Interviewer: What surface does this nanobody cover on its target, a bacterial VOC domain-containing protein?

Designer: A largely hydrophobic patch of strands and loops, with acidic residues along one side. Structures and outcomes here are all computed, with binding judged from modelled interfaces rather than measured.

Interviewer: The target sequence is: MSDTTTAATAITGVDATFYLVQDFRRAKAYWCDVMGLTPTLEGDQSVEFTLNDGATFGLYHMSDDSFHASGGVMFTVADVREAVTMYRDRGARIDEEVLDTPFCLMAFGEDTEGNTFILHQRK

The starting nanobody, numbered sequentially along its chain, is: EVQLQASGGGLVQAGGSLRLSCAASRSIRSIRFMGWYRQAPGKQRELVASIVNNGFTEYPDSVKGRFAISRDNAENTVYLQMNSLKPEDTAVYYCNTYVRGGRQFWGQGTQVTVSS

Co-folded model of the target and the binder:
Amino acid sequence: MSDTTTAATAITGVDATFYLVQDFRRAKAYWCDVMGLTPTLEGDQSVEFTLNDGATFGLYHMSDDSFHASGGVMFTVADVREAVTMYRDRGARIDEEVLDTPFCLMAFGEDTEGNTFILHQRK
Amino acid sequence: EVQLQASGGGLVQAGGSLRLSCAASRSIRSIRFMGWYRQAPGKQRELVASIVNNGFTEYPDSVKGRFAISRDNAENTVYLQMNSLKPEDTAVYYCNTYVRGGRQFWGQGTQVTVSS
């Protein structure tokens, strides 16, 4: 019996990062129209976006019993200060003050469902 | 407005440990970022540990592996565990928060002195 990870069994990537959403139409509209993402795969109650780096971000509606707002996604942007201005002008729920640390610039936001995210710019 | 109360400083021998606490006046669930900074006499204030609301932590190389930041939502407190202390760690340590809505707050400092 093999105890070695093989090509067929190895974890080789992350296919998607996603948020659960309570109101799918509302959430999709926010991420598409406000945050400017273009769907690359659509279902009746799900959507995926393939970002410029090839990563997949998605939204999935689940029953009310399964819904919990979450966080943890840090999105890369080239210029956080310009991004905050632009997205807030579109109605994004992003705090106006950018946090400036020795490591990075961060802007904190959330979607219509209470999911939190960070716009992140490495120094 | 969030009031922060830092404590746990003191005098310790090189190689020893200290645990700093930063107690918040309201629930830390609204806190998006918590940072520990230090300032030695004649030096600029520097970040030594940070934690964001998603749990991501960062440390400069000078303390990585020796310092650990953590949070306790039930006690509205953020901790800095400092191990393997060196005389170079001597400084006044400050905690700082960034809360929902984009406001930042600072605690008063607590002195840490590491003797050789």

What does G102I in the binder's CDR3 do? The glycine only grazes target D95 and E97.

Designer: It is predicted to diminish binding sharply, leaving no reliable pose. The loop may need glycine's flexibility or small size.

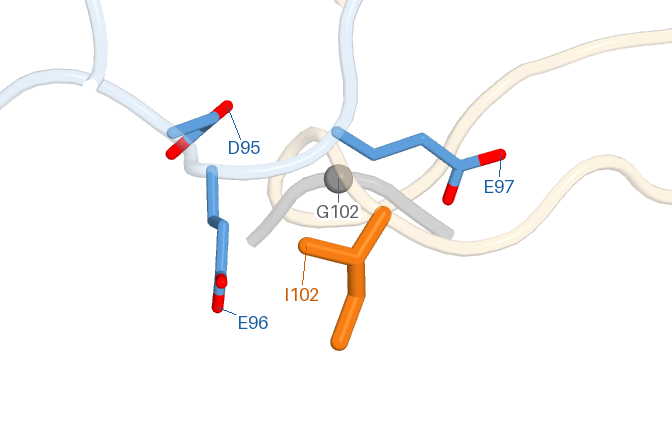
G102I overlaid on the earlier pose near target D95 and E97, with the old residue gray, the new orange and the target blue. Here and below, any dashes link polar atoms that lie close in one sampled model; only those that persist from model to model count as bonds in the text.

Interviewer: And R32E in CDR1? The arginine forms a salt bridge with target D95 and rests against F108.

Designer: The predicted effect is strongly positive, making this the best design so far. E32 still meets F108, while binder Y98 gains a hydrogen bond to D95 and binder R100 a salt bridge. Removing the arginine may free D95 for these CDR3 partners.

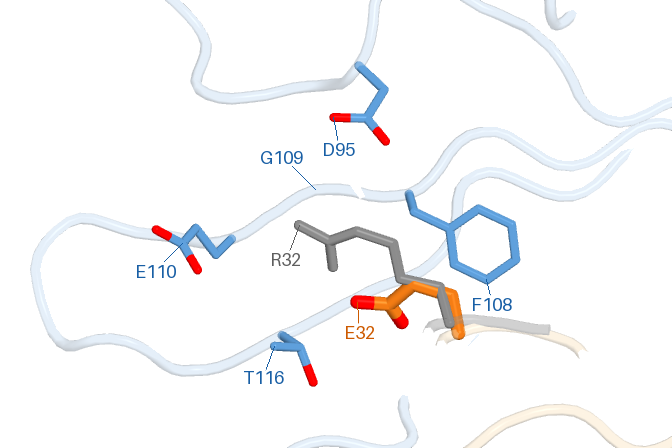
R32E beside target D95, F108 and E110.

Interviewer: What about V52Y in CDR2, where valine touches target M106?

Designer: The modelled interaction gets much weaker, and no dependable pose emerges. Tyrosine is probably too bulky here.

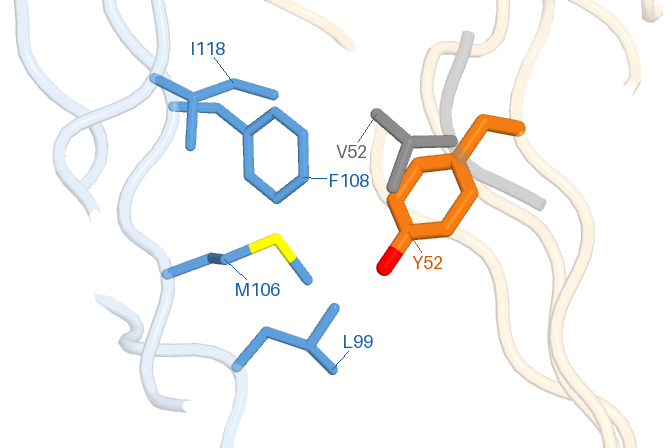
V52Y with target M106, F108 and I118.

Interviewer: Binder Y98 hydrogen-bonds to target D95 and the E97 backbone, and lies against L99 and F108. How does Y98R fare?

Designer: It is expected to reduce affinity greatly. Arginine keeps the backbone bond but loses D95 and F108. Binder R100 also loses D95, and E32 ends up near that like charge. A positive charge seems a poor substitute for the ring and hydroxyl.

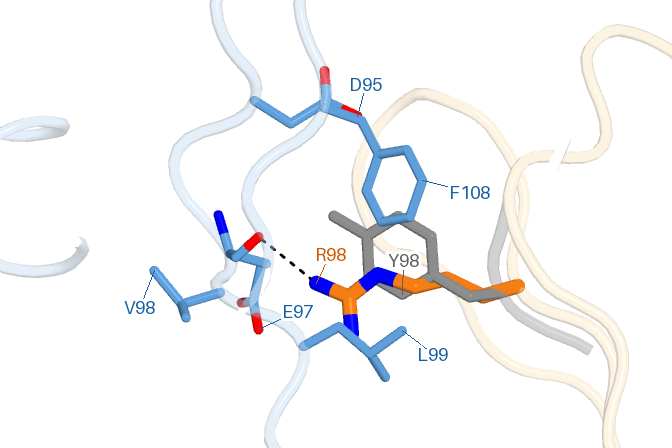
Y98R among target D95, E97, L99 and F108.

Interviewer: And R100M? This CDR3 arginine pairs with target D95 and E110 and touches F108 and G109.

Designer: The predicted effect is strongly negative, with no trustworthy pose. Methionine is long but uncharged, so it cannot bridge those carboxylates.

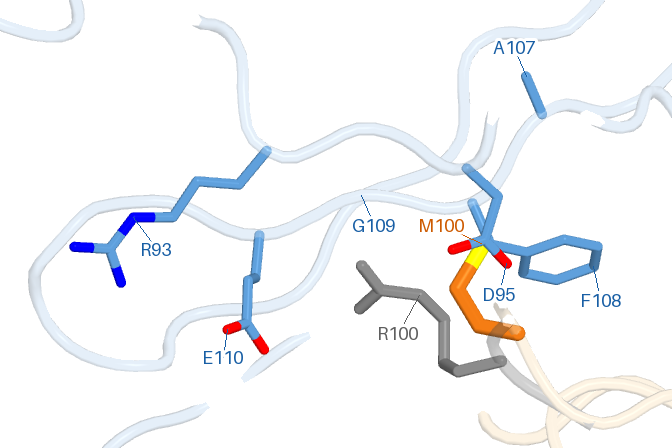
R100M overlaid on the earlier pose near target D95, F108 and E110.

Interviewer: Y98F removes only the hydroxyl from the tyrosine that bonds to target D95 and E97. What follows?

Designer: The modelled interaction gets weaker. The ring still contacts E97, L99 and F108, but the hydrogen bonds disappear, suggesting that the hydroxyl matters in its own right.

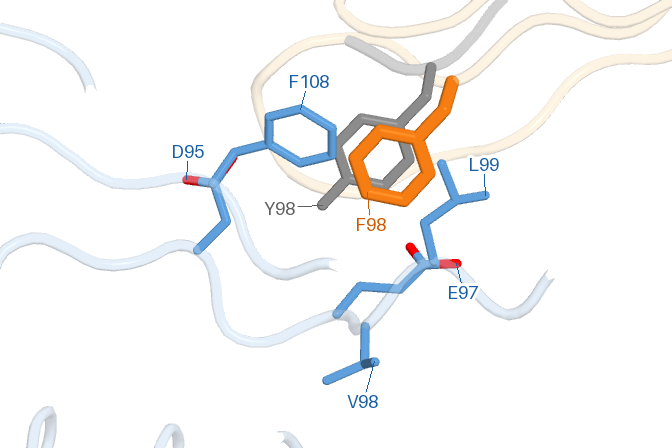
Y98F near target D95, E97, L99 and F108.

Interviewer: What about F33M in CDR1, where the ring sits against target L99, T101 and M106?

Designer: That is predicted to diminish binding considerably. Methionine keeps L99 and M106 but misses T101, and binder Y98 loses its bond to the E97 backbone, though Q104 gains one to E97. A broad, rigid ring probably fills this patch better.

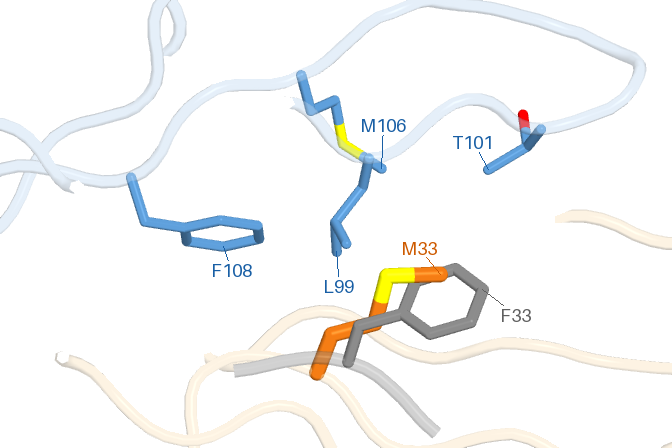
F33M with target L99, T101 and M106.

Interviewer: Binder E32 contacts target F108. What does E32N do?

Designer: It is expected to reduce affinity substantially, and the pose becomes uncertain. Asparagine is shorter and neutral, so glutamate apparently offers more than the absence of arginine.

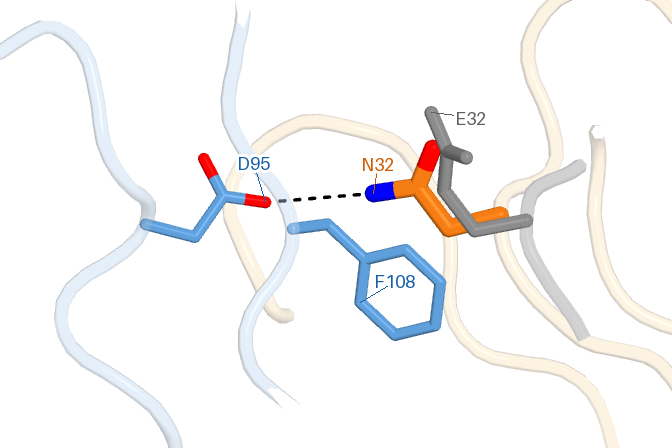
E32N near target D95 and F108.

Interviewer: And V52I, which enlarges the valine touching target M106?

Designer: The predicted effect is negative. Isoleucine still meets M106, so the contacts don't explain it. Together with the tyrosine result, it suggests limited room.

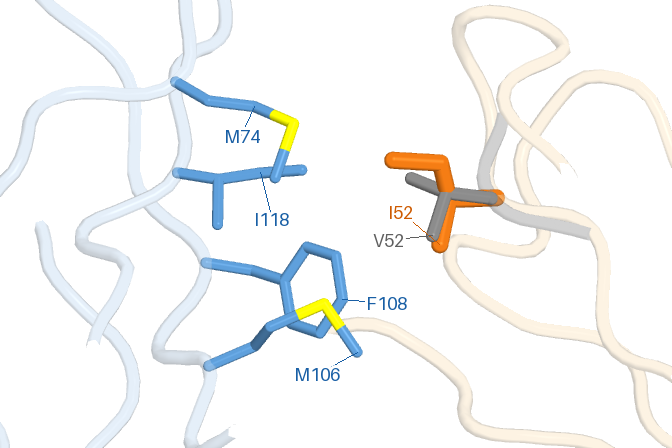
V52I with target M74, M106, F108 and I118.

Interviewer: In CDR3, the G101 backbone hydrogen-bonds to target D95. How does G101D fare?

Designer: The modelled interaction gets far weaker, without a credible pose. Aspartate would put negative charge beside D95 and might also strain the turn.

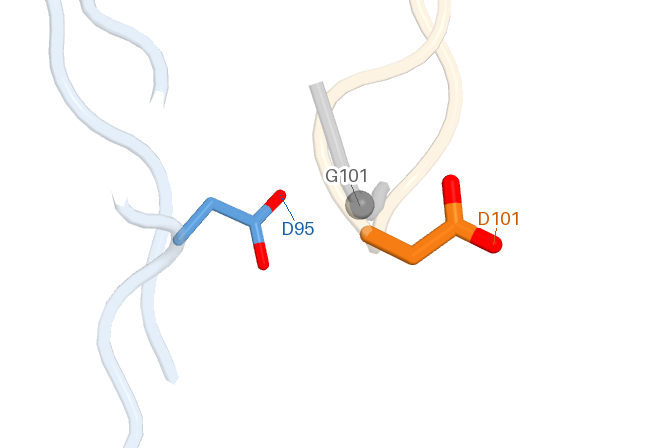
G101D beside target D95.

Interviewer: What about S30R in CDR1? The serine has no consistent contact with the target.

Designer: This change is predicted to boost binding and joins R32E in the best design so far. R30 forms a salt bridge with target E110, and binder R100 gains a hydrogen bond to the R93 backbone. Arginine's reach and charge appear to suit this acidic edge.

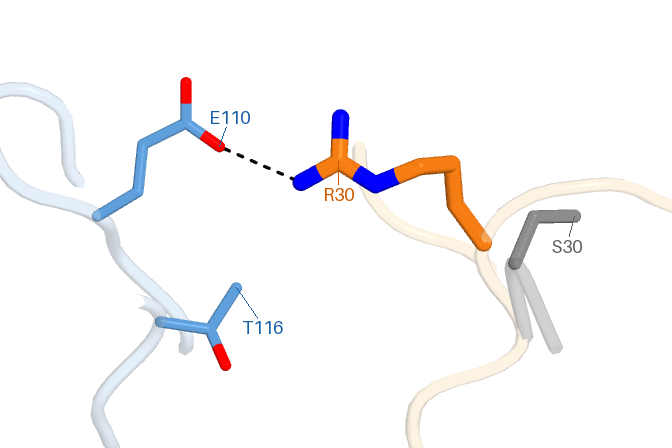
S30R near target E110 and T116.

Interviewer: In that design, Y98 bonds to target D95 and touches E97, L99 and F108. What happens with Y98L?

Designer: The predicted effect is large and negative. Leucine retains only F108, binder R100 loses its contact there, and E32 sits close to D95's like charge. Leucine seems too short, and it has no hydroxyl.

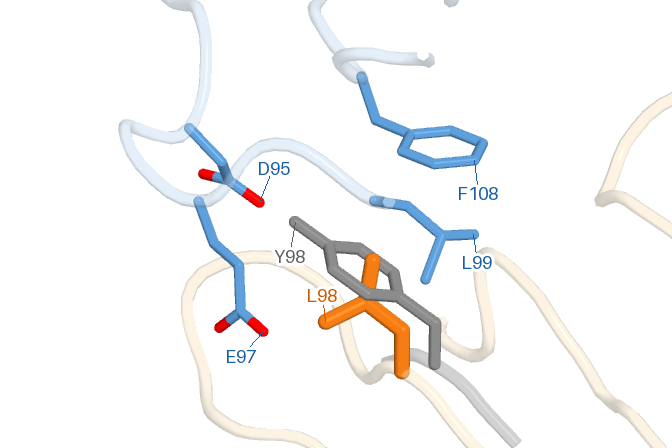
Y98L among target D95, E97, L99 and F108.

Interviewer: And R30Y, replacing the arginine paired with target E110?

Designer: It is expected to reduce affinity markedly. Tyrosine finds no lasting contact, and binder R100's bond to R93 goes too. That points to charge, rather than bulk, as arginine's contribution.

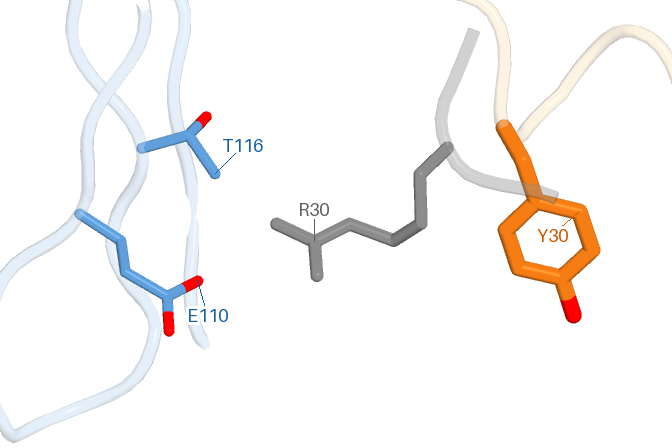
R30Y near target E110 and T116.

Interviewer: How does E32N behave with R30 present? The glutamate still touches target F108.

Designer: Again the modelled interaction gets much weaker, with no reliable pose. The added salt bridge apparently cannot compensate.

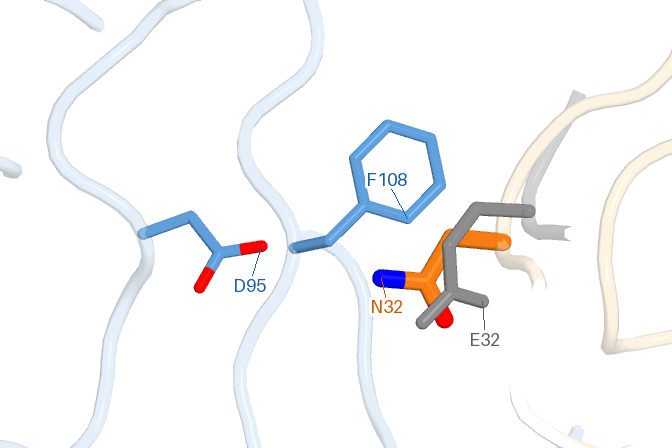
E32N in the R30 design, near target D95 and F108.

Interviewer: What about I28T in CDR1, where isoleucine makes no stable contact with the target?

Designer: It is expected to enhance affinity, so this variant becomes the best design so far. Threonine makes no stable contact either, leaving the gain unexplained. An effect on loop shape is only a guess.

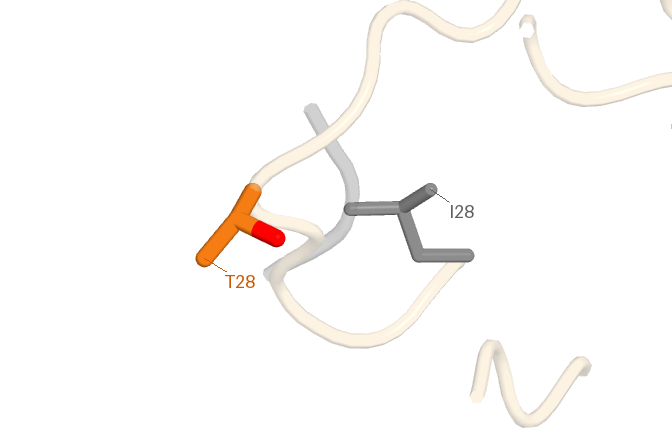
I28T with the old binder overlaid on the new pose and no target residue close enough to draw.

Interviewer: And E32L, putting a hydrophobic side chain where glutamate meets target F108?

Designer: It is predicted to diminish binding steeply. Leucine still touches F108, but binder Y98 loses its packing against E97, and R100 against F108. Since arginine, asparagine and leucine all trail glutamate, its charge may help arrange neighbouring binder residues.

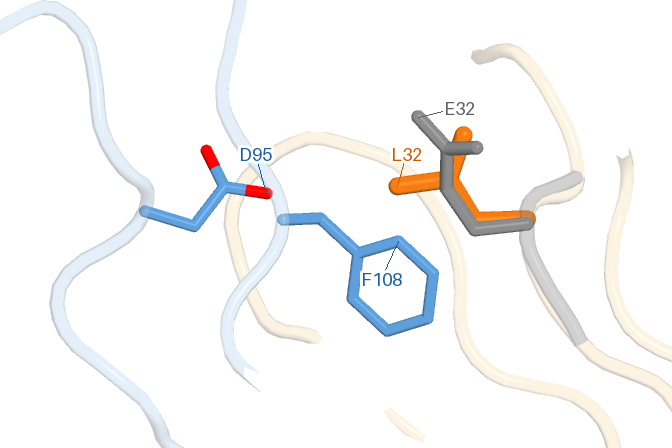
E32L beside target D95 and F108.

Interviewer: Which design comes out best overall?

Designer: The one combining I28T, S30R and R32E. Its modelled interface is confident, and its predicted binding is much stronger than the starting design's, although the R30 salt bridge is not among its steady contacts.

Its sequence is: EVQLQASGGGLVQAGGSLRLSCAASRSTRRIEFMGWYRQAPGKQRELVASIVNNGFTEYPDSVKGRFAISRDNAENTVYLQMNSLKPEDTAVYYCNTYVRGGRQFWGQGTQVTVSS

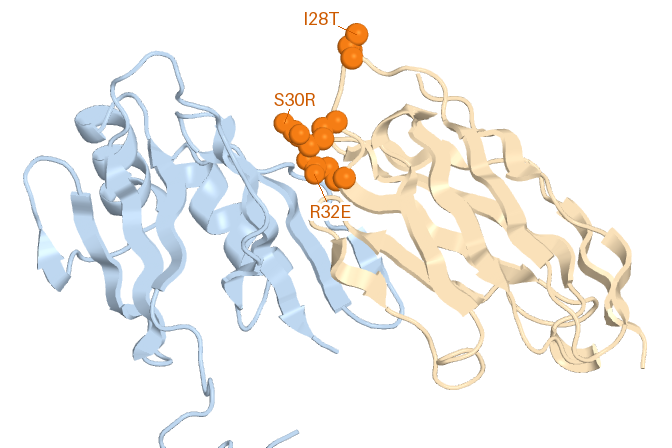
The final complex, with the target pale blue, the binder pale orange and the changed side chains as orange spheres.

Interviewer: So what does this target want from a binder?

Designer: The predictions favor a CDR3 that engages the acidic edge. Binder R100 bridges target D95 and E110, the backbones of G101 and G102 bond to D95, and Y98 combines hydrogen bonds with a ring against L99 and F108. On the hydrophobic patch, they favor aromatic F33 and a small V52. Binder L47, N54, F56, E58 and P60 also make contact, but no variant tests them.

In CDR1, they favor threonine at 28, arginine at 30 and glutamate at 32, even though the target is itself acidic nearby. They argue against enlarging position 52, replacing either glycine, removing R100's charge, or giving up the ring or hydroxyl of Y98.